# A nanobody against the helix end and strand edge of an archaeal peptidylprolyl isomerase

The site on this archaeal peptidylprolyl isomerase posed a mixed chemical problem. A helix ended in a turn with exposed backbone, a nearby strand offered a hydrogen-bonding edge, and acidic, basic and nonpolar side chains lay close together. All structures and binding changes described here came from computational prediction, not from observation.

Target sequence: MYYRLFSKNRLIKVTDKVKVSHIFVKKYSEAEQILEELRHGADFNNLAKTHSLCTTRKDGGKLPEFSKGRMVKEFEDVAFKLNKGEISGVVKTKIGYHIIKREE

Starting nanobody (VHH) sequence: QVQLVESGGGLVQAGGSLRLSCAASGFLSDDSVTYWYRQAPGKEREWVAAIKRSGGSTRYADSVKGRFTISRDNAKNTVYLQMNSLKPEDTAVYYCNVLQPTGGGRYMEYWGQGTQVTVSA

Here is the predicted structure of the unmutated complex.
């Protein structure tokens, strides 16, 4: 839990959480191919099961709900900026490339 | 903003047919894709079929190939799922979903409310 206090005022800080799915690959070209498959009607869940290098691939790329401070910054920044139902473009992190879908 | 409304669900005997409709309101990009998903009680939602708004791209889950046909009428902003040779295991709530590009290299997903299909033995 994370909160913030101010002089003279007390803010009730509600810890924001997000639920996302992702597809992790090592090459930019692979991530771009996945986006192209999505544009042609491939299912995100199936693409994750087929292509993702993360253990979450078995569950269609689904991650447990998380708060800020729990994930690699580049991934987390995109995840919290996505609207519910939005899918990112290619997201680079130091370990590779991700496509992120905001579930909740 | 896109809104999706499914219709055409109902009760049908095994071996029968139904045609589902997904009517869209709002702007749809030529690059958008419409999907059908279904969810049976106690199961995860599963993908059924997809069609791109432009071009000839269609895709089907193995469990429905040869029995279901997805089609579109772009003038009516409507996508159809013709379901033939229905089986009790096809019983589910069927959801329409649209994926389309937004600005900045992102994509937006929209869901309908679902329509119930019940196939009796």
């Amino acid at each position: 839990m994370y909160y913030r206090l101010f002089s003279k005022n007390r803010l009730i800080k509600v810890t924001d959480k997000v639920k996302v799915s992702h597809i992790f690959v090592k090459k930019y070209s692979e991530a771009e191919q996945i986006l192209e498959e999505l544009r042609h009607g491939a299912d995100f869940n199936n693409l994750a099961k087929t292509h993702s290098l993360c253990t979450t691939r078995k569950d269609g790329g689904k991650l447990p709900e998380f708060s800020k401070g729990r994930m690699v910054k580049e991934f987390e920044d995109v995840a919290f900026k996505l609207n519910k139902g939005e899918i990112s473009g290619v997201v680079k992190t130091k370990i590779g490339y991700h496509i992120i879908k905001r579930e909740e | 903003q896109v809104q999706l409304v499914e219709s055409g669900g109902g009760l049908v005997q095994a071996g029968g047919s139904l045609r589902l409709s997904c009517a869209a309101s709002g702007f749809l990009s030529d690059d958008s894709v419409t999907y059908w998903y279904r969810q049976a009680p106690g199961k995860e939602r599963e993908w059924v079929a997809a069609i791109k708004r432009s071009g000839g791209s269609t895709r089907y889950a193995d469990s429905v190939k040869g029995r279901f046909t997805i089609s579109r009428d772009n003038a009516k902003n409507t996508v159809y799922l013709q379901m033939n040779s229905l089986k009790p295991e096809d019983t589910a709530v069927y959801y329409c979903n649209v994926l389309q590009p937004t600005g900045g290299g992102r994509y937006m997903e929209y869901w309908g409310q679902g329509t119930q299909v019940t196939v009796s033995a």

Numbering is sequential along each chain, without an antibody scheme. At the start, the binder's Val33, Tyr35, Ala50 and Arg59 surrounded target Gly41, just past the helix, while its framework Tyr37 and Trp47 met target Asp43. CDR3 ran along the target strand from Gly85 to Ile87. Each candidate was made from, and compared with, the baseline, meaning the best design up to that point.

## CDR3 at the helix face, and CDR1

The binder with Tyr107Asp was predicted to be a far weaker hit than the baseline. Tyr107, in CDR3, had rested on target Leu35 and Arg39, hydrogen-bonded to Arg39 and paired its backbone with Ile87. The aspartate candidate had no reliable pose. Despite the nearby arginine, a short, charged side chain probably suited this partly nonpolar patch poorly.

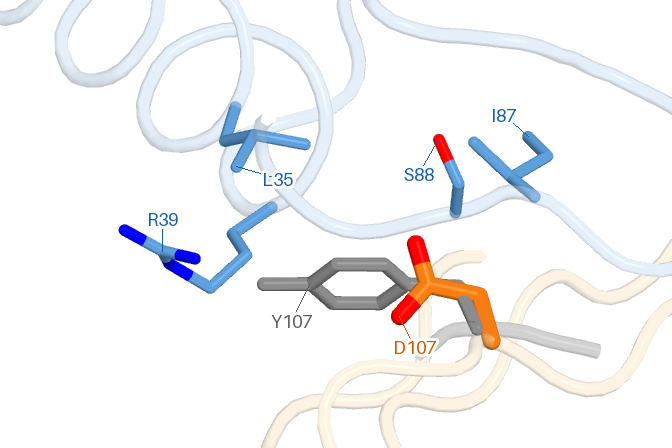
Tyr107Asp laid onto the earlier pose near target Leu35, Arg39, Ile87 and Ser88, with the old side chain gray, the new one orange and target residues blue. Dashes in these pictures mark polar contacts in a single prediction; the discussion ignores those that don't recur across predictions.

Leu28Ile improved predicted binding and entered the baseline. Neither side chain at this CDR1 position kept steady contact with the target, although the binder's Lys52 newly packed against target His40. The branched isoleucine may have altered how the loops sat, but its own contacts did not explain the gain.

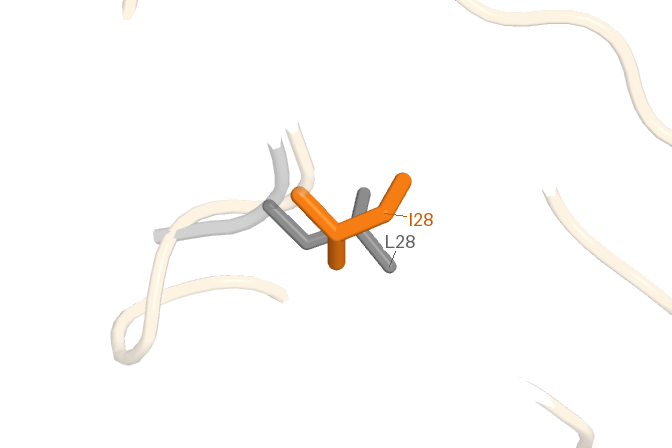
Leu28Ile, with no target residue close enough to be drawn.

When Tyr107Leu was put into the binder, predicted affinity rose sharply, and the substitution was carried forward. Leucine gave up the tyrosine's contacts with target Arg39, packed against Leu38 instead and preserved the backbone bond to Ile87. The binder's Thr102 also came to rest on target Glu86. Together with the aspartate result, this suggested that a nonpolar fit mattered more here than a polar bond to Arg39.

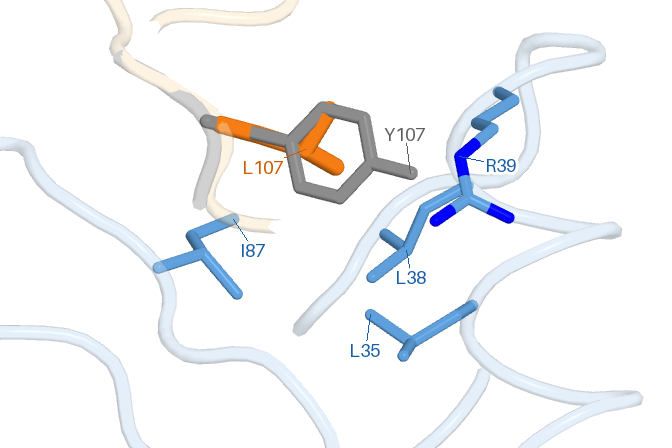
Tyr107Leu with target Leu35, Leu38, Arg39 and Ile87.

The Val33Thr candidate was a much weaker predicted hit than the baseline. Val33, in CDR1, had lain against target Gly41, and threonine left no dependable pose. The two side chains are nearly the same shape, so the likely cost was burying a hydroxyl where a methyl group had been.

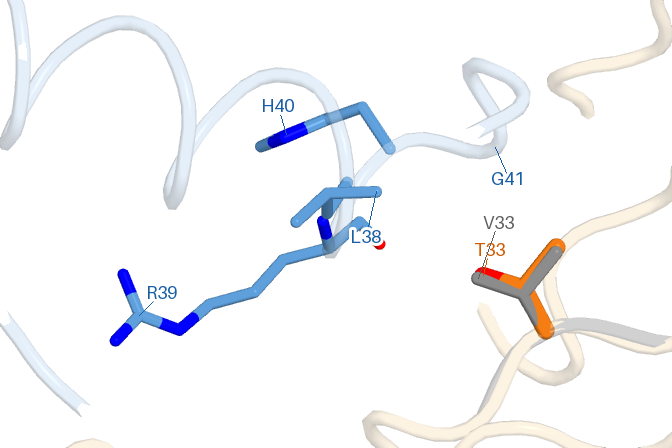
Val33Thr laid onto the earlier pose beside target Leu38, Arg39, His40 and Gly41.

## The turn after the helix and the strand edge

Arg59Glu greatly weakened modelled binding. Arg59, in CDR2, had formed a salt bridge with target Glu37, hydrogen-bonded to the His40 backbone and covered Gly41 and Ala42. Glutamate only grazed His40. The reversed charge was probably unwelcome near both Glu37 and the carbonyls at the helix end.

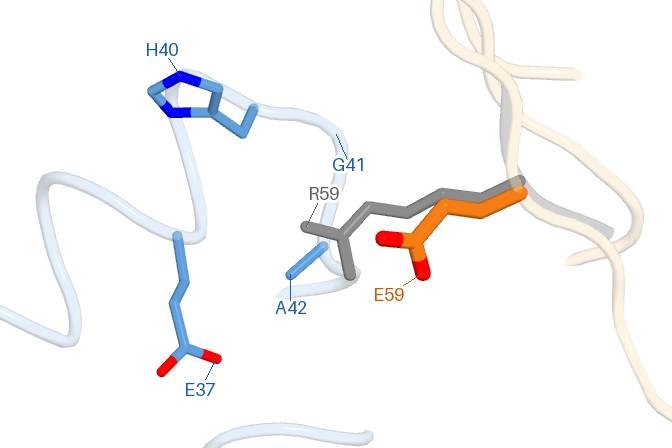
Arg59Glu with target Glu37, His40, Gly41 and Ala42.

With Arg106Lys/Leu107Ile in CDR3, computed affinity fell steeply. Lysine kept the salt bridge to target Glu86 but lost the arginine's packing on Glu86 and Ser88. Isoleucine held the backbone bond to target Ile87 and packed there rather than on Leu38. Elsewhere, the binder's Thr102 left Glu86 and its Val33 reached Arg39. Preserving charge and hydrophobicity was apparently not enough, though neither substitution could be blamed individually.

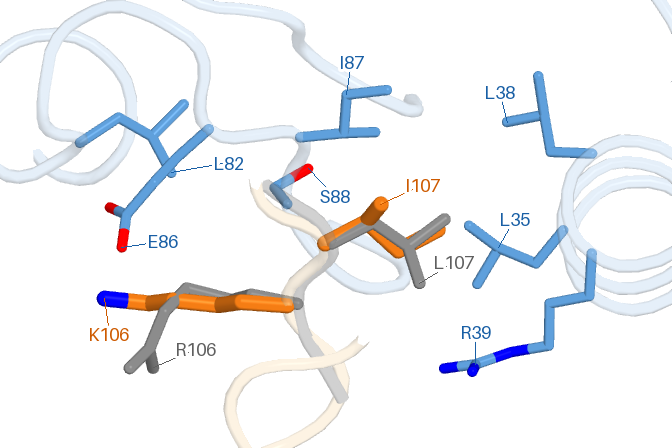
Arg106Lys/Leu107Ile with target Leu35, Leu38, Arg39, Leu82, Glu86, Ile87 and Ser88.

The binder with Tyr35Glu/Met108Asp was a far weaker hit by prediction and had no trustworthy pose. Tyr35 had hydrogen-bonded to the backbone of target Leu38 and Ala42 and packed on Gly41 and Ala42, while Met108 had lain over Gly85 and Glu86. Either new carboxylate could have been repelled, the first by backbone carbonyls and target Asp43, the second by Glu86.

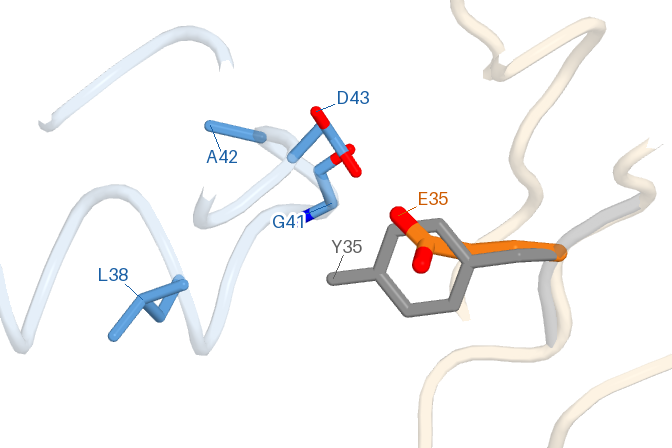
Tyr35Glu laid onto the earlier pose near target Leu38, Gly41, Ala42 and Asp43.

Arg59Val severely weakened predicted binding. Valine merely brushed target Gly41, and the bonds to Glu37 and the His40 backbone disappeared. The binder's Val33 gained target Arg39, while its Thr102 lost Glu86. Because a neutral residue also fared badly, repulsion alone seemed unlikely to explain the glutamate result, and the arginine itself appeared valuable.

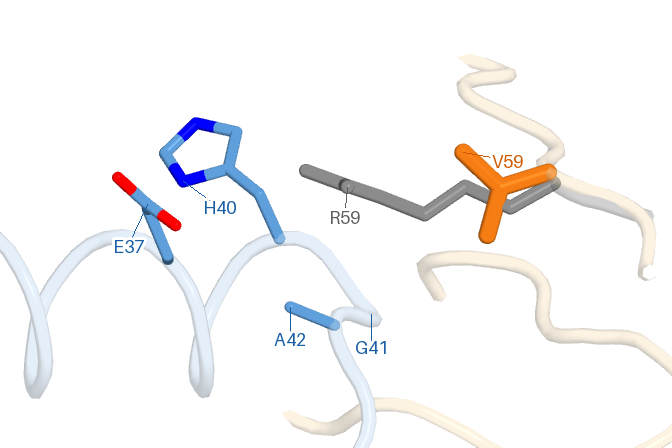
Arg59Val with target Glu37, His40, Gly41 and Ala42.

When Glu109Lys went into CDR3, predicted affinity dropped a long way. Glu109 had packed on target Gly85, paired with its backbone and formed a salt bridge with Lys101, though it also lay near target Glu103. No convincing pose emerged with lysine, plausibly because the attraction to Lys101 had become a repulsion.

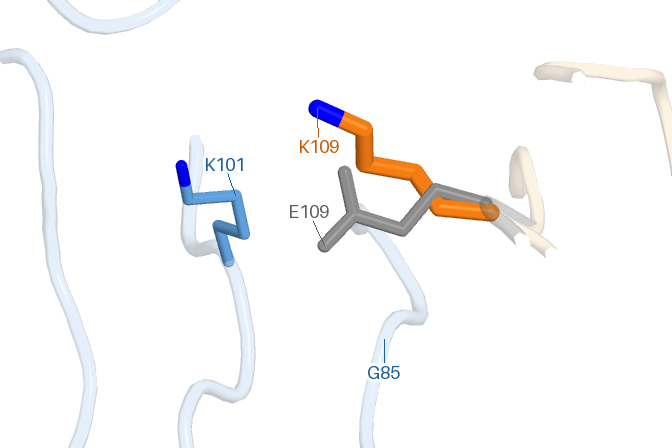
Glu109Lys with target Gly85 and Lys101.

The Arg59Tyr candidate was also predicted to be a far weaker hit than the baseline, and its placement was uncertain. Tyrosine offered bulk and a hydrogen-bond donor but could not replace the salt bridge to target Glu37. The acidic, aliphatic and aromatic replacements all pointed to a need for a long, positive side chain.

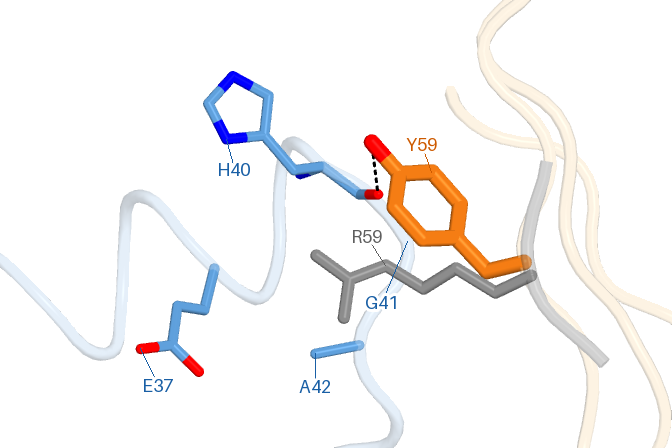
Arg59Tyr with target Glu37, His40, Gly41 and Ala42.

## CDR3 around target Glu86 and Ile87

Thr102Arg had essentially no effect on predicted binding and was not kept. Arginine packed on target Glu86, as threonine had, and added a salt bridge to it. The binder's Arg106 already paired with that carboxylate, so another exposed charge may have had little to offer.

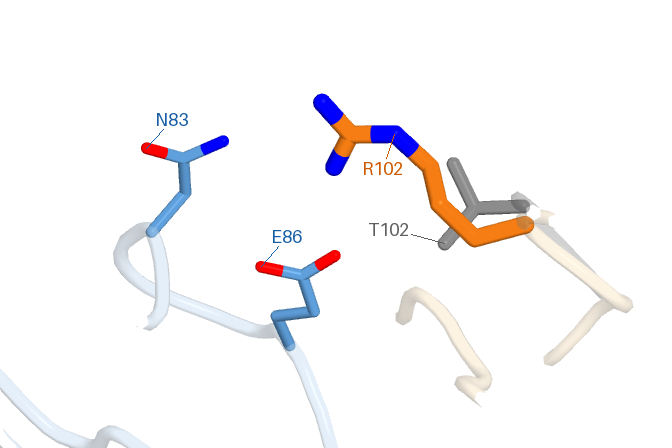
Thr102Arg with target Asn83 and Glu86.

With Leu107Ile/Glu109Leu in the binder, modelled affinity fell heavily and no reliable pose remained. Leu107 had packed on target Leu38, and Glu109 had paired with Lys101, a charge that leucine could not complement. Both positions also made backbone bonds to the target strand. Isoleucine had again arrived with another substitution, so its own effect stayed unknown.

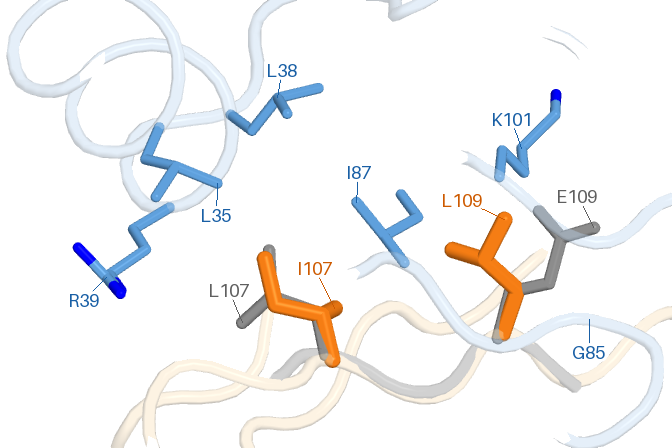
Leu107Ile/Glu109Leu with target Leu35, Leu38, Arg39, Gly85, Ile87 and Lys101.

The binder with Leu99Phe was a much weaker predicted hit than the baseline. Leu99 had packed against target Ile87, whereas the phenylalanine candidate could not be placed with confidence. The larger, rigid ring probably fitted poorly between the target's helix and strand.

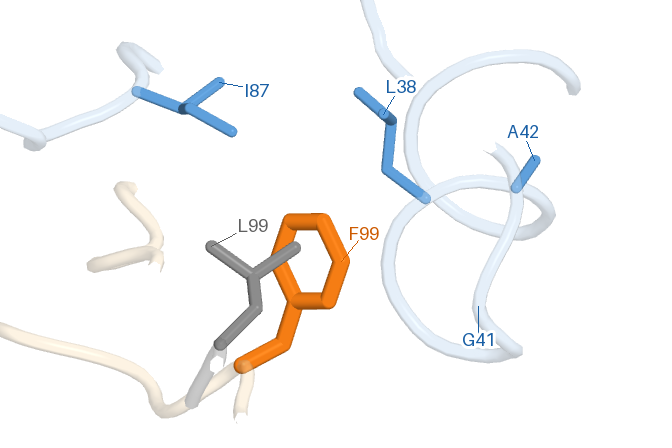
Leu99Phe with target Leu38, Gly41, Ala42 and Ile87.

Met108Lys left computed binding about the same, and methionine stayed. Lysine still packed on target Glu86 and exchanged the Gly85 contact for a hydrogen bond to the Lys84 backbone. Meanwhile, the binder's Arg106 stopped packing on target Glu86 and Ser88, so gains and losses may have cancelled.

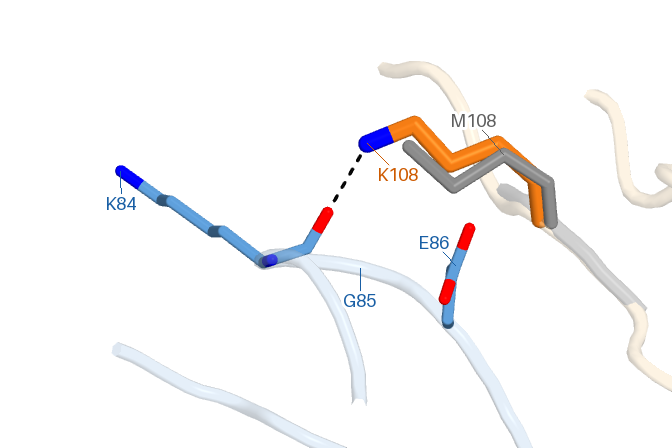
Met108Lys with target Lys84, Gly85 and Glu86.

## The rim of the turn and the flanks of the strand

When Tyr35Arg/Thr102Ile was introduced, predicted affinity rose, and the pair joined the baseline. Arg35 kept the packing on target Gly41 and the bond to the Ala42 backbone, but lost the bond to Leu38 and the packing on Ala42. Ile102 rested on target Glu86 as threonine had.

The neighbouring contacts rearranged. The binder's Val33 extended onto target Arg39 and His40, and its Trp47 hydrogen-bonded to the Gly41 backbone, while Arg59 retained only its salt bridge to Glu37. A positive donor may have suited the carbonyl-rich turn, but neither substitution was tested alone.

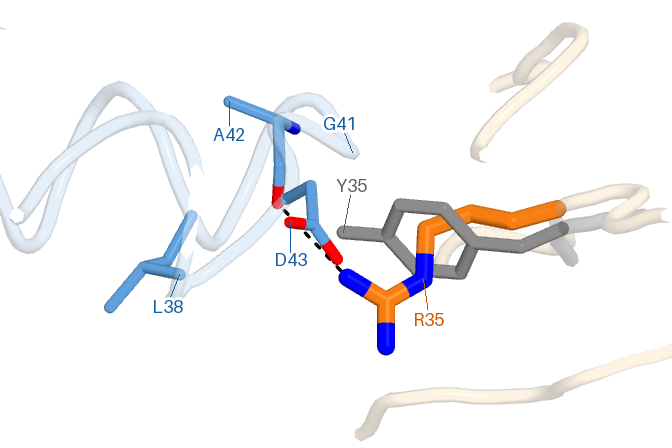
Tyr35Arg with target Leu38, Gly41, Ala42 and Asp43.

The Ser57Asn candidate was predicted to be a hit comparable to the baseline and was not adopted. In CDR2, serine had scarcely reached target His40, and the longer asparagine packed against it. This peripheral contact apparently added little.

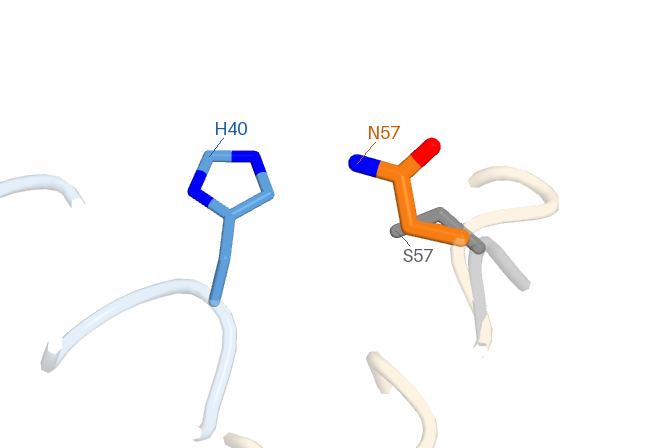
Ser57Asn with target His40.

Leu99Phe/Arg106Gln greatly weakened predicted binding. Leu99 lay on target Leu38 in this baseline, and phenylalanine touched both Leu38 and Ile87. Glutamine lost the salt bridge to target Glu86 and the packing on Ser88, only skimming that region. Binder Val33 and Lys52 lost their contacts with target Arg39, and Trp47 lost its bond to Gly41. Phenylalanine had already been costly alone, so the glutamine's share was unclear.

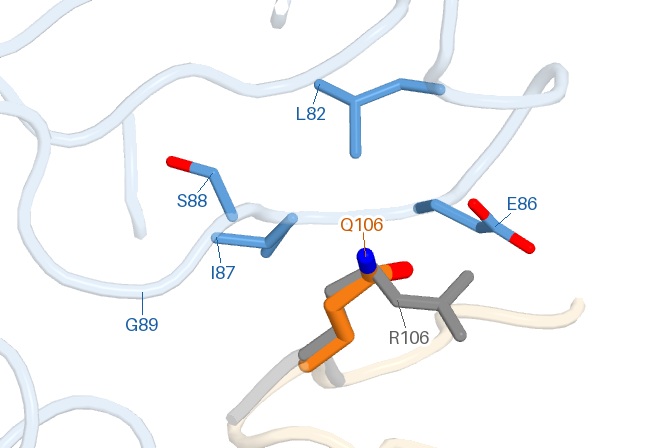
Arg106Gln with target Leu82, Glu86, Ile87, Ser88 and Gly89.

With Ile102Leu in the binder, predicted affinity held, and isoleucine was retained. Both isomers packed on target Glu86, suggesting that exact shape mattered little here. The binder's framework Glu44 also came near the like-charged target Asp59, without evident cost.

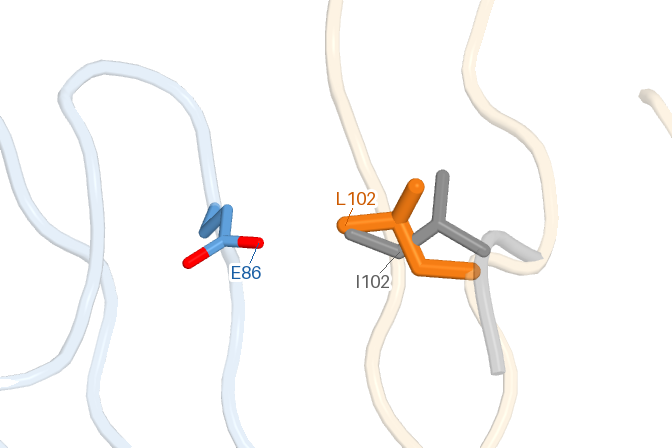
Ile102Leu with target Glu86.

The binder with Leu99Phe/Glu109Gly was modelled as a far weaker hit than the baseline. Phenylalanine packed on target Ile87 instead of Leu38. Glycine kept the backbone bond to target Gly85 but lost the packing there and the Lys101 salt bridge, and the binder's Lys52 lost its bond to the Arg39 backbone. Either substitution could have driven the decline.

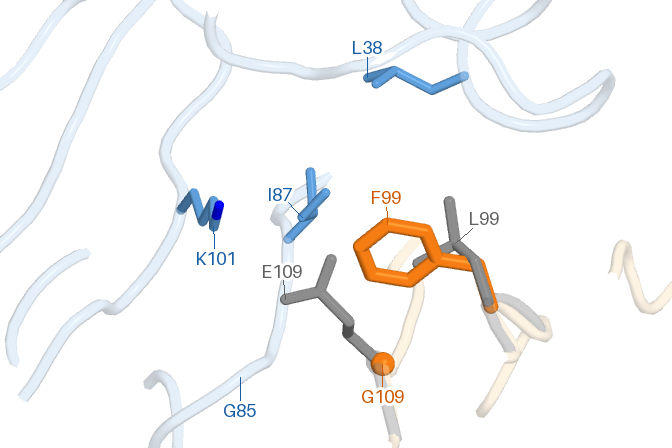
Leu99Phe/Glu109Gly with target Leu38, Gly85, Ile87 and Lys101.

## What the site favors

The best design carried Leu28Ile/Tyr35Arg/Thr102Ile/Tyr107Leu. It was predicted to bind far better than the starting nanobody, with a confidently modelled interface.

Final sequence: QVQLVESGGGLVQAGGSLRLSCAASGFISDDSVTRWYRQAPGKEREWVAAIKRSGGSTRYADSVKGRFTISRDNAKNTVYLQMNSLKPEDTAVYYCNVLQPIGGGRLMEYWGQGTQVTVSA

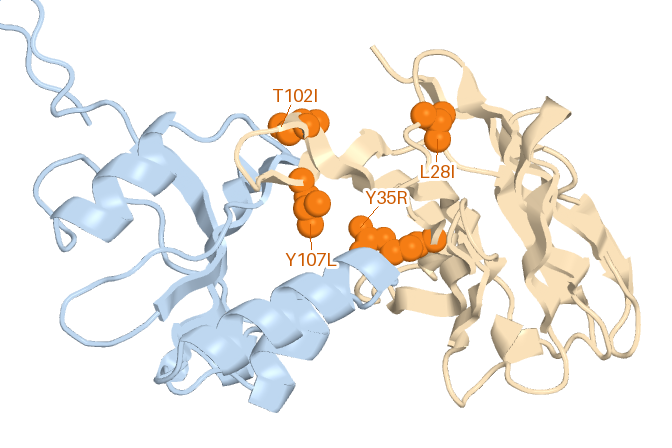
The final complex, with the target pale blue, the binder pale orange and side chains that differ from the start shown as orange spheres.

At the helix end, the predictions favored a small nonpolar Val33 over target Gly41 and a positive Arg59 opposite Glu37. Binder Arg35, Trp47 and Lys52 supplied hydrogen bonds to the exposed target backbone, and Tyr37 bonded to target Asp43.

Along the strand, they favored backbone pairing from binder positions 107 and 109 to target Ile87 and Gly85, with an acidic Glu109 facing Lys101. Arg106 paired with target Glu86, although it was never varied alone. Leucine was preferred at binder positions 99 and 107, near target Leu38 and Ile87, even though only Leu99 packed on Leu38 in the final model. Isoleucine was favored at position 28 without any steady contact. Binder positions 57, 102 and 108 tolerated some change, but their added contacts brought no clear predicted benefit.

The predictions argued against a hydroxyl at binder position 33, a bulky ring at 99, an acid at 107, a positive charge at 109 and the loss of arginine at 59.